# Nanobody interface review: a PAAR repeat-containing protein

The target is a PAAR repeat-containing protein from Burkholderiaceae.

Target sequence: MRDLTGRDAARLGDKTDHGSTIIQAAAELKHRGIPTALDGHLTECPRCGGTYPIIATGARRHKGVKVALIGDKTACGATIIPA

Starting nanobody, numbered sequentially along the chain: QVQLVESGGALVQPGGSLRLSCAASGFISSILEMRWYRQAPGKEREWVAAINGRSSYTTYEDSVKGRFTISRDDARNTVYLQMNSLKPEDTAVYYCAALATVSGGGLGIVTAKTHWGQGTQVTVSS

Backbone model:
Amino acid sequence: MRDLTGRDAARLGDKTDHGSTIIQAAAELKHRGIPTALDGHLTECPRCGGTYPIIATGARRHKGVKVALIGDKTACGATIIPA
Amino acid sequence: QVQLVESGGALVQPGGSLRLSCAASGFISSILEMRWYRQAPGKEREWVAAINGRSSYTTYEDSVKGRFTISRDDARNTVYLQMNSLKPEDTAVYYCAALATVSGGGLGIVTAKTHWGQGTQVTVSS
């Protein structure tokens, strides 16, 4: 699943440049068999200590909530990277 | 549930090498990522390395980058941490961890949580 800029949807278990991991995702919206993360879904960031929501920028929505993309940031300033 | 058993911890001299193993069992299909953490005396547990369960993408904490290598053997459901050029500051209990989905999450949301092994002691001293 990609937006018009060619960036893939962020998925459960994807990493950030802080080494954090997406720990929440939508159960019913999958990309290549893996649930996709939405705006506000949590990452676990050991560098920053705690959980931080994704700030999604994509145009696609799932049940009214933006789908997160590779390249989107989290509230602790991490960037979701390709994995 | 997921069960993790670490092995391979030992006493080694500075500059030495050690290979840790982590065997996974149980609901291994729920595992998204395998990780190594370590906890030195008096310090908080810190993340060391991770390997994605679907791709071979690996990540490392800065202080171990270039010295430690995480790898996996999918046929044996085992993850390894090859530790080279060991230093006294690498002394810690090393924990294997699995990031795995859990049943009973909120409606419409899947959540992953970390499952821990019991730990294996690595001591680097002359």

All structures, and all verdicts on whether binding rises, falls or holds, are computed rather than measured.

## The CDR3 backbone pairing and the Leu12 patch

With I109N+V110Q, the binder is predicted to hold the target less tightly. In CDR3, Ile109 rests against target Gln24, whereas Asn109 hydrogen-bonds to target His41. Gln110 keeps valine's contacts with target Leu12 and Ala27 and its backbone bond to Ala25, and also reaches Pro35. The new polar groups may not repay the lost hydrophobic packing, though neither swap is tested alone.

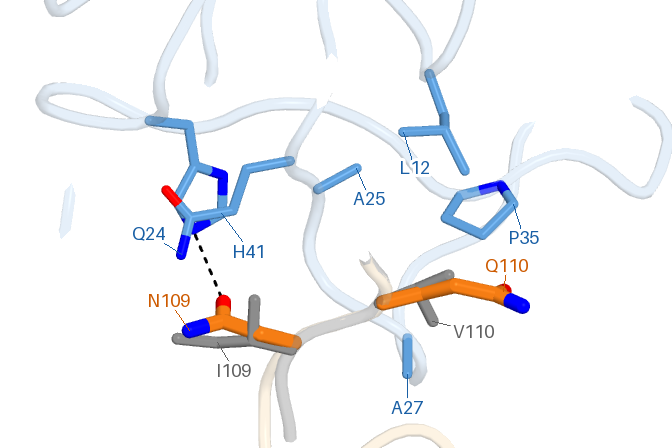
I109N+V110Q, with old side chains gray, new ones orange, and target residues including Leu12, Gln24, Ala27 and His41 blue. In every panel, a dashed line is a polar contact in that particular model; the text counts only contacts that most of the models share.

For predicted binding, L32T is strongly detrimental. Leu32 in CDR1 lies against target Leu12, and with threonine there the binder cannot be placed reliably. The shorter, more polar side chain probably fails to cover that hydrophobic spot.

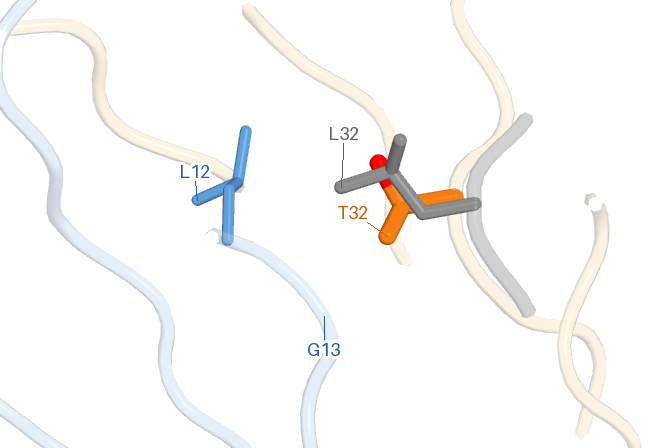
L32T beside target Leu12 and Gly13.

G108I leaves the modelled binder about as sticky as the parent sequence. Glycine and isoleucine at this CDR3 position make the same main-chain hydrogen bond with target Ala27, a contact that needs no particular side chain.

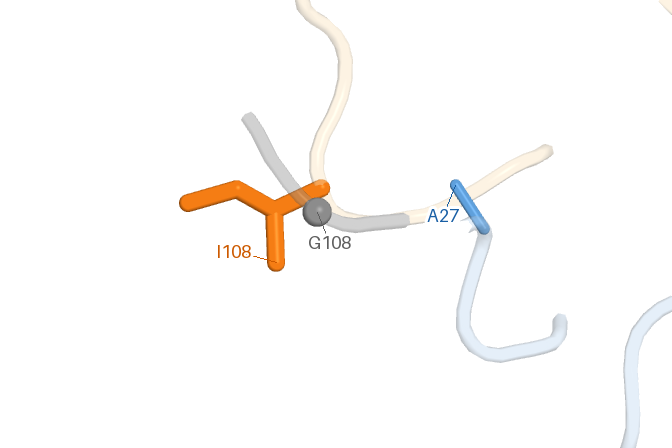
G108I beside target Ala27.

With Y57F+V110Y, the binder is expected to bind far less tightly. In the parent sequence, CDR2's Tyr57 meets target Lys15 and Ile81, while Val110 meets target Leu12 and Ala27. The variant has no dependable pose. A ring may be too large for valine's site, but the hydroxyl lost at 57 could also matter.

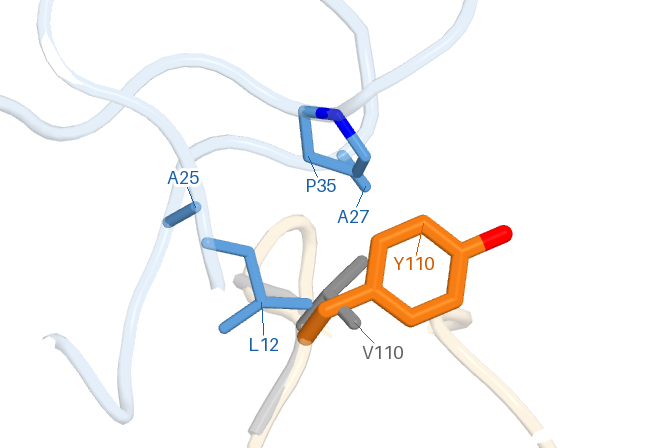
V110Y among target Leu12, Ala25, Ala27 and Pro35.

## CDR1 and CDR2 around target Lys15

For computed binding, Y57F+T101I is detrimental. The step removes the hydroxyl from the ring beside target Lys15 and Ile81, and replaces a CDR3 threonine that only grazes target Leu12. The new contacts are uncertain. Both steps containing Y57F lose ground, which casts suspicion on it without isolating it.

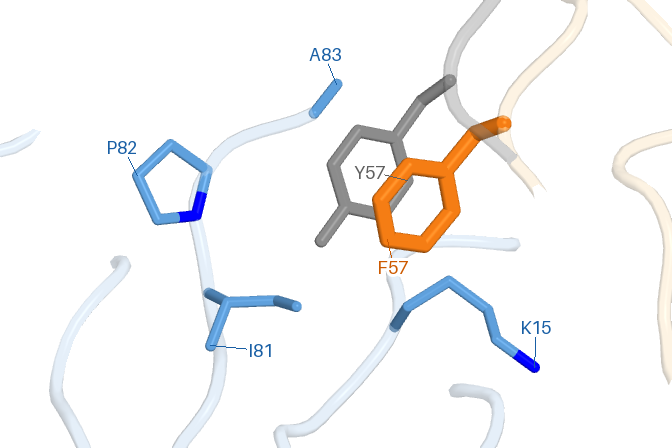
Y57F with target Lys15, Ile81, Pro82 and Ala83.

L32I+E33L renders the binder less sticky in the prediction. Glu33 in CDR1 forms a salt bridge with target Lys15 and a hydrogen bond with Thr21, and a leucine side chain can make neither. Isoleucine at 32 also changes the shape offered to target Leu12. With no trustworthy pose, either explanation remains possible.

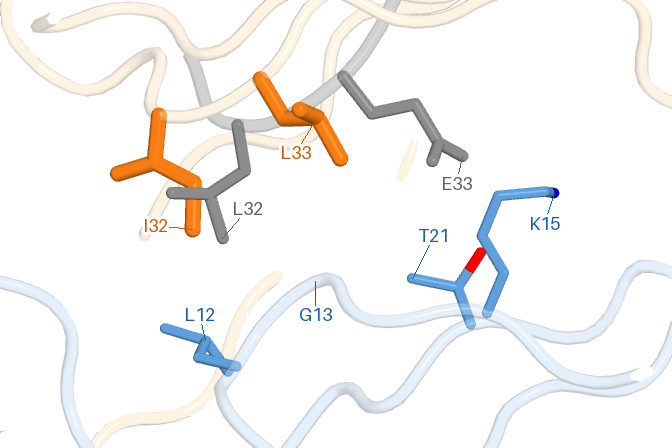
L32I+E33L with target Leu12, Gly13, Lys15 and Thr21.

## Along the target from Thr21 to Ala27

With V110W, the binder is predicted to bind much less tightly. Val110 sits against target Leu12 and Ala27 while its backbone pairs with Ala25, and the tryptophan variant finds no clear placement. This single swap suggests that the site has too little room for a large aromatic.

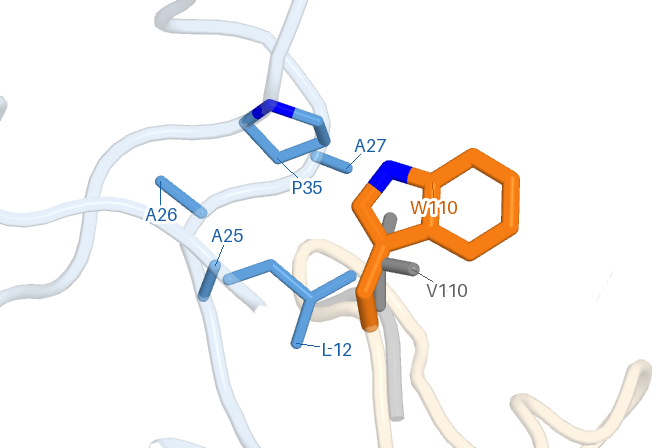
V110W among target Leu12, Ala25, Ala26, Ala27 and Pro35.

For modelled binding, L99Y is highly detrimental. Leu99 in CDR3 covers target Thr21 and Ile23. Tyrosine's contacts cannot be established, but its longer, rigid side chain plausibly crowds a surface that leucine fits.

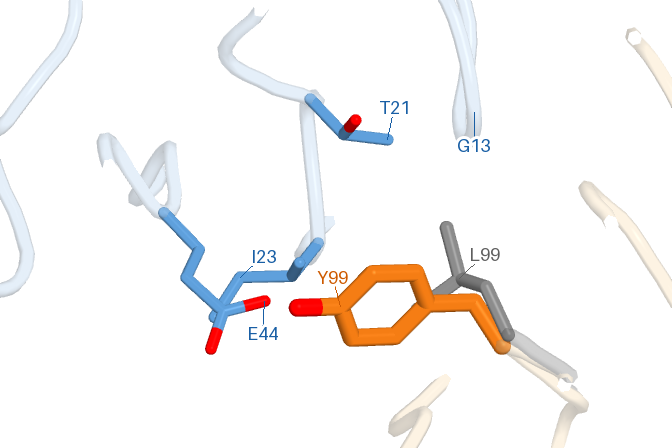
L99Y laid onto the parent sequence's pose, with target Gly13, Thr21, Ile23 and Glu44.

A112Y is expected to make the binder far less sticky. Ala112 in CDR3 both touches target Ile23 and hydrogen-bonds to it, backbone to backbone. The variant's placement is unresolved. Where two main chains run this close, a tyrosine may force them apart.

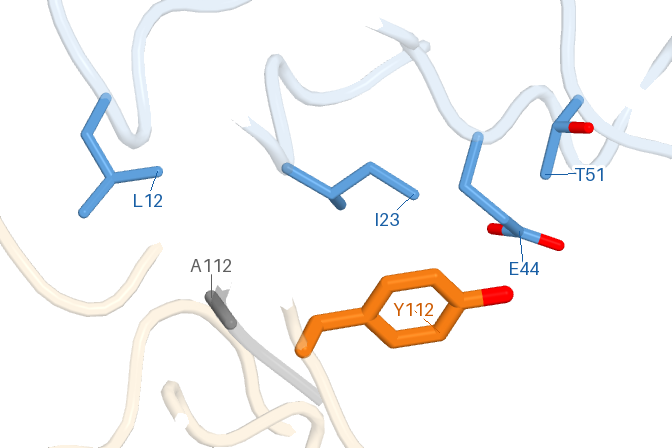
A112Y with target Leu12, Ile23, Glu44 and Thr51.

With T111E, the binder is computed to bind about as tightly as before. Thr111 in CDR3 leans on target Gln24, whereas glutamate only brushes Ile23 and Gln24. That packing therefore seems to contribute little, and the parent sequence keeps threonine.

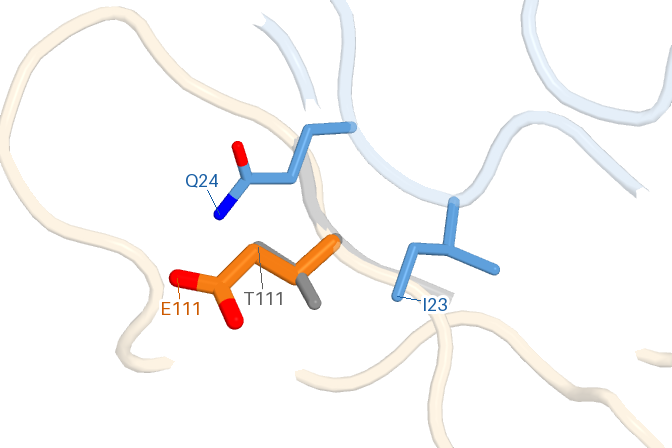
T111E beside target Ile23 and Gln24.

For predicted affinity, R35S+A112V is severely detrimental. Serine cannot reproduce the salt bridge from CDR1's Arg35 to target Glu44, and valine adds a branch where Ala112 meets target Ile23. No reliable pose emerges, so lost charge pairing, crowding or both could be responsible.

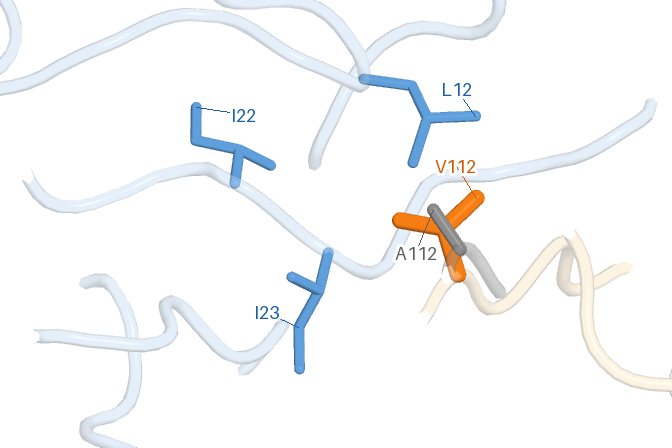
A112V with target Leu12, Ile22 and Ile23.

G108W makes the modelled binder neither noticeably more nor less sticky. The backbone bond to target Ala27 survives, and the large ring gains no steady contact. As with isoleucine, the position appears to accept bulk without rewarding it.

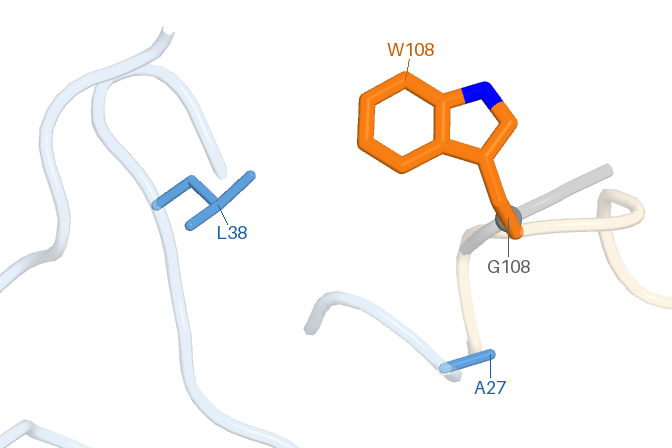
G108W with target Ala27 and Leu38.

With S103P+G108A, the binder is predicted to bind more tightly, and both swaps enter the parent sequence. The contacts do not explain the gain: neither serine nor proline at 103 steadily touches the target, and Ala108 keeps the same backbone bond to target Ala27. Both swaps restrict backbone freedom and might hold CDR3 nearer its bound shape, but neither can be credited alone.

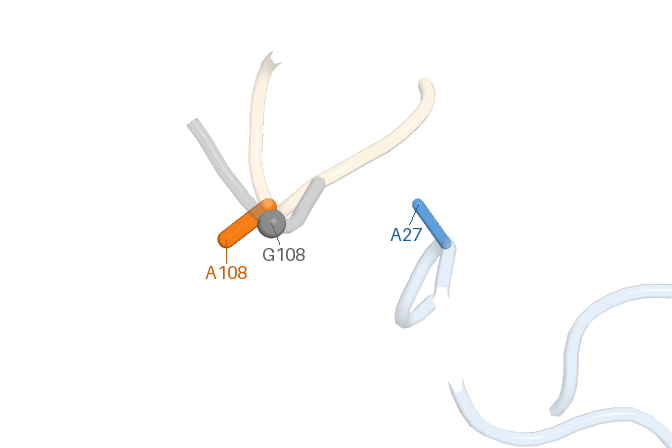
G108A beside target Ala27.

## CDR2 and the CDR3 contacts at target Gln24 and Glu44

For computed binding, T59H+I109L is detrimental relative to the new parent sequence. Thr59 in CDR2 only skims target Gly19, while histidine presses against both Gly19 and Lys15. Leu109 retains target Gln24 and adds His41, but binder Thr111 loses its own contact with Gln24. The added contacts bring no net benefit, and the cause of the decline is unclear.

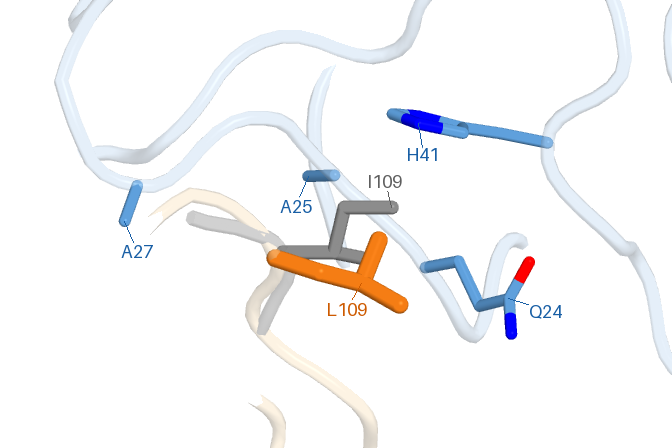
I109L with target Gln24, Ala25, Ala27 and His41.

R54F+T111V renders the binder much less sticky in the prediction. Although close to the like charge of target Arg11, Arg54 in CDR2 forms a salt bridge with target Asp14, hydrogen-bonds to the Leu12 backbone and lies against Gly13 and Ile34. Phenylalanine cannot supply those polar bonds, and the variant has no settled pose. Since Thr111's contact with target Gln24 seemed dispensable earlier, losing arginine is the likelier cause, though this step does not isolate it.

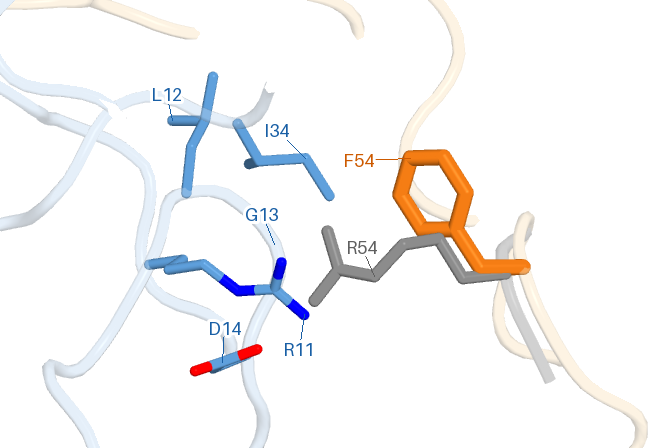
R54F laid onto the parent sequence's pose, with target Arg11, Leu12, Gly13, Asp14 and Ile34.

With I109V, the binder is expected to bind about as tightly as the parent sequence. Valine preserves the contact with target Gln24, so isoleucine's extra carbon seems unnecessary. The swap is not carried forward.

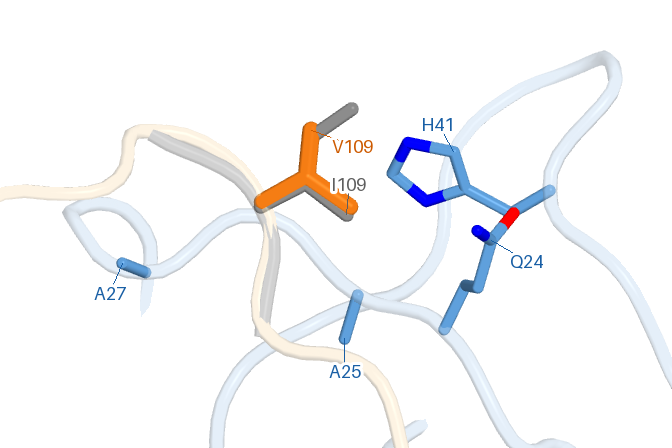
I109V with target Gln24, Ala25, Ala27 and His41.

For modelled binding, Y57D is very detrimental. Tyr57 lies along target Lys15 in the parent sequence, and the aspartate variant cannot be positioned with confidence. An acid near a lysine might look attractive, but this site seems to prefer tyrosine's reach and broad surface, perhaps with its hydroxyl too.

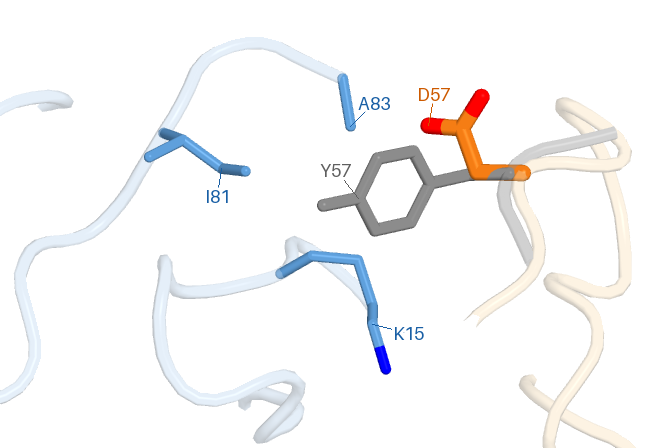
Y57D laid onto the parent sequence's pose, with target Lys15, Ile81 and Ala83.

T114K is predicted to make the binder stickier, and it joins the parent sequence. Thr114 in CDR3 hardly reaches target Glu44, whereas the longer, positive lysine forms a salt bridge with it. Elsewhere, binder Arg35 gains contact with target Pro46, and binder Leu99 loses contact with target Ile23. The new charge pair is the likeliest source of the gain.

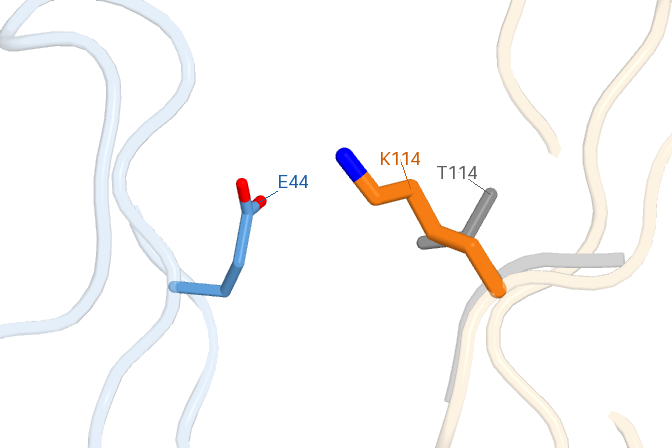
T114K beside target Glu44.

## The whole interface

The best design carries S103P+G108A+T114K. It is predicted to bind far better than the starting nanobody, with moderate confidence in the modelled interface.

Final sequence: QVQLVESGGALVQPGGSLRLSCAASGFISSILEMRWYRQAPGKEREWVAAINGRSSYTTYEDSVKGRFTISRDDARNTVYLQMNSLKPEDTAVYYCAALATVPGGGLAIVTAKKHWGQGTQVTVSS

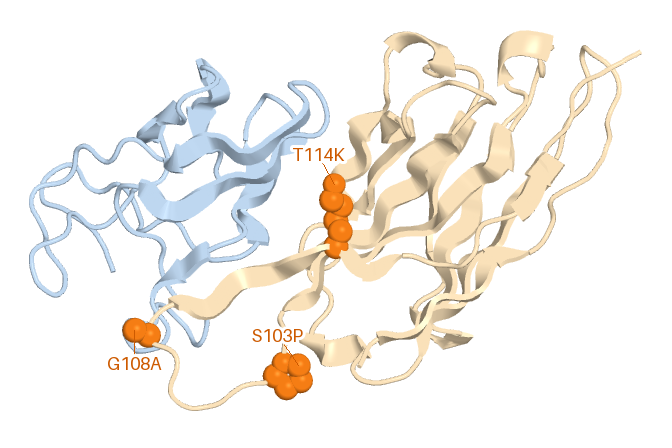
The final complex, with the target pale blue, the binder pale orange and the side chains changed by S103P+G108A+T114K as orange spheres.

The predictions favor a CDR3 whose backbone at 108, 110 and 112 pairs with target Ala27, Ala25 and Ile23. Nearby they favor aliphatic side chains of modest size: Leu32 and Val110 on target Leu12, Leu99 on target Thr21, and Ala112 on target Ile23. Large aromatics at 99, 110 or 112 and threonine at 32 are best avoided. Position 108 tolerates bulk, 109 accepts isoleucine or valine, and 111 accepts threonine or glutamate. Pro103 with Ala108 helps, possibly by stiffening the loop.

Around this core, the predictions favor complementary charges: Glu33 for target Lys15, Arg54 for target Asp14, and Arg35 and Lys114 for target Glu44. Only Lys114 is tested alone, but every step removing one of the other three fares worse. Position 57 does best as tyrosine, and trading its packing against target Lys15 for a short acidic side chain is predicted to cost heavily.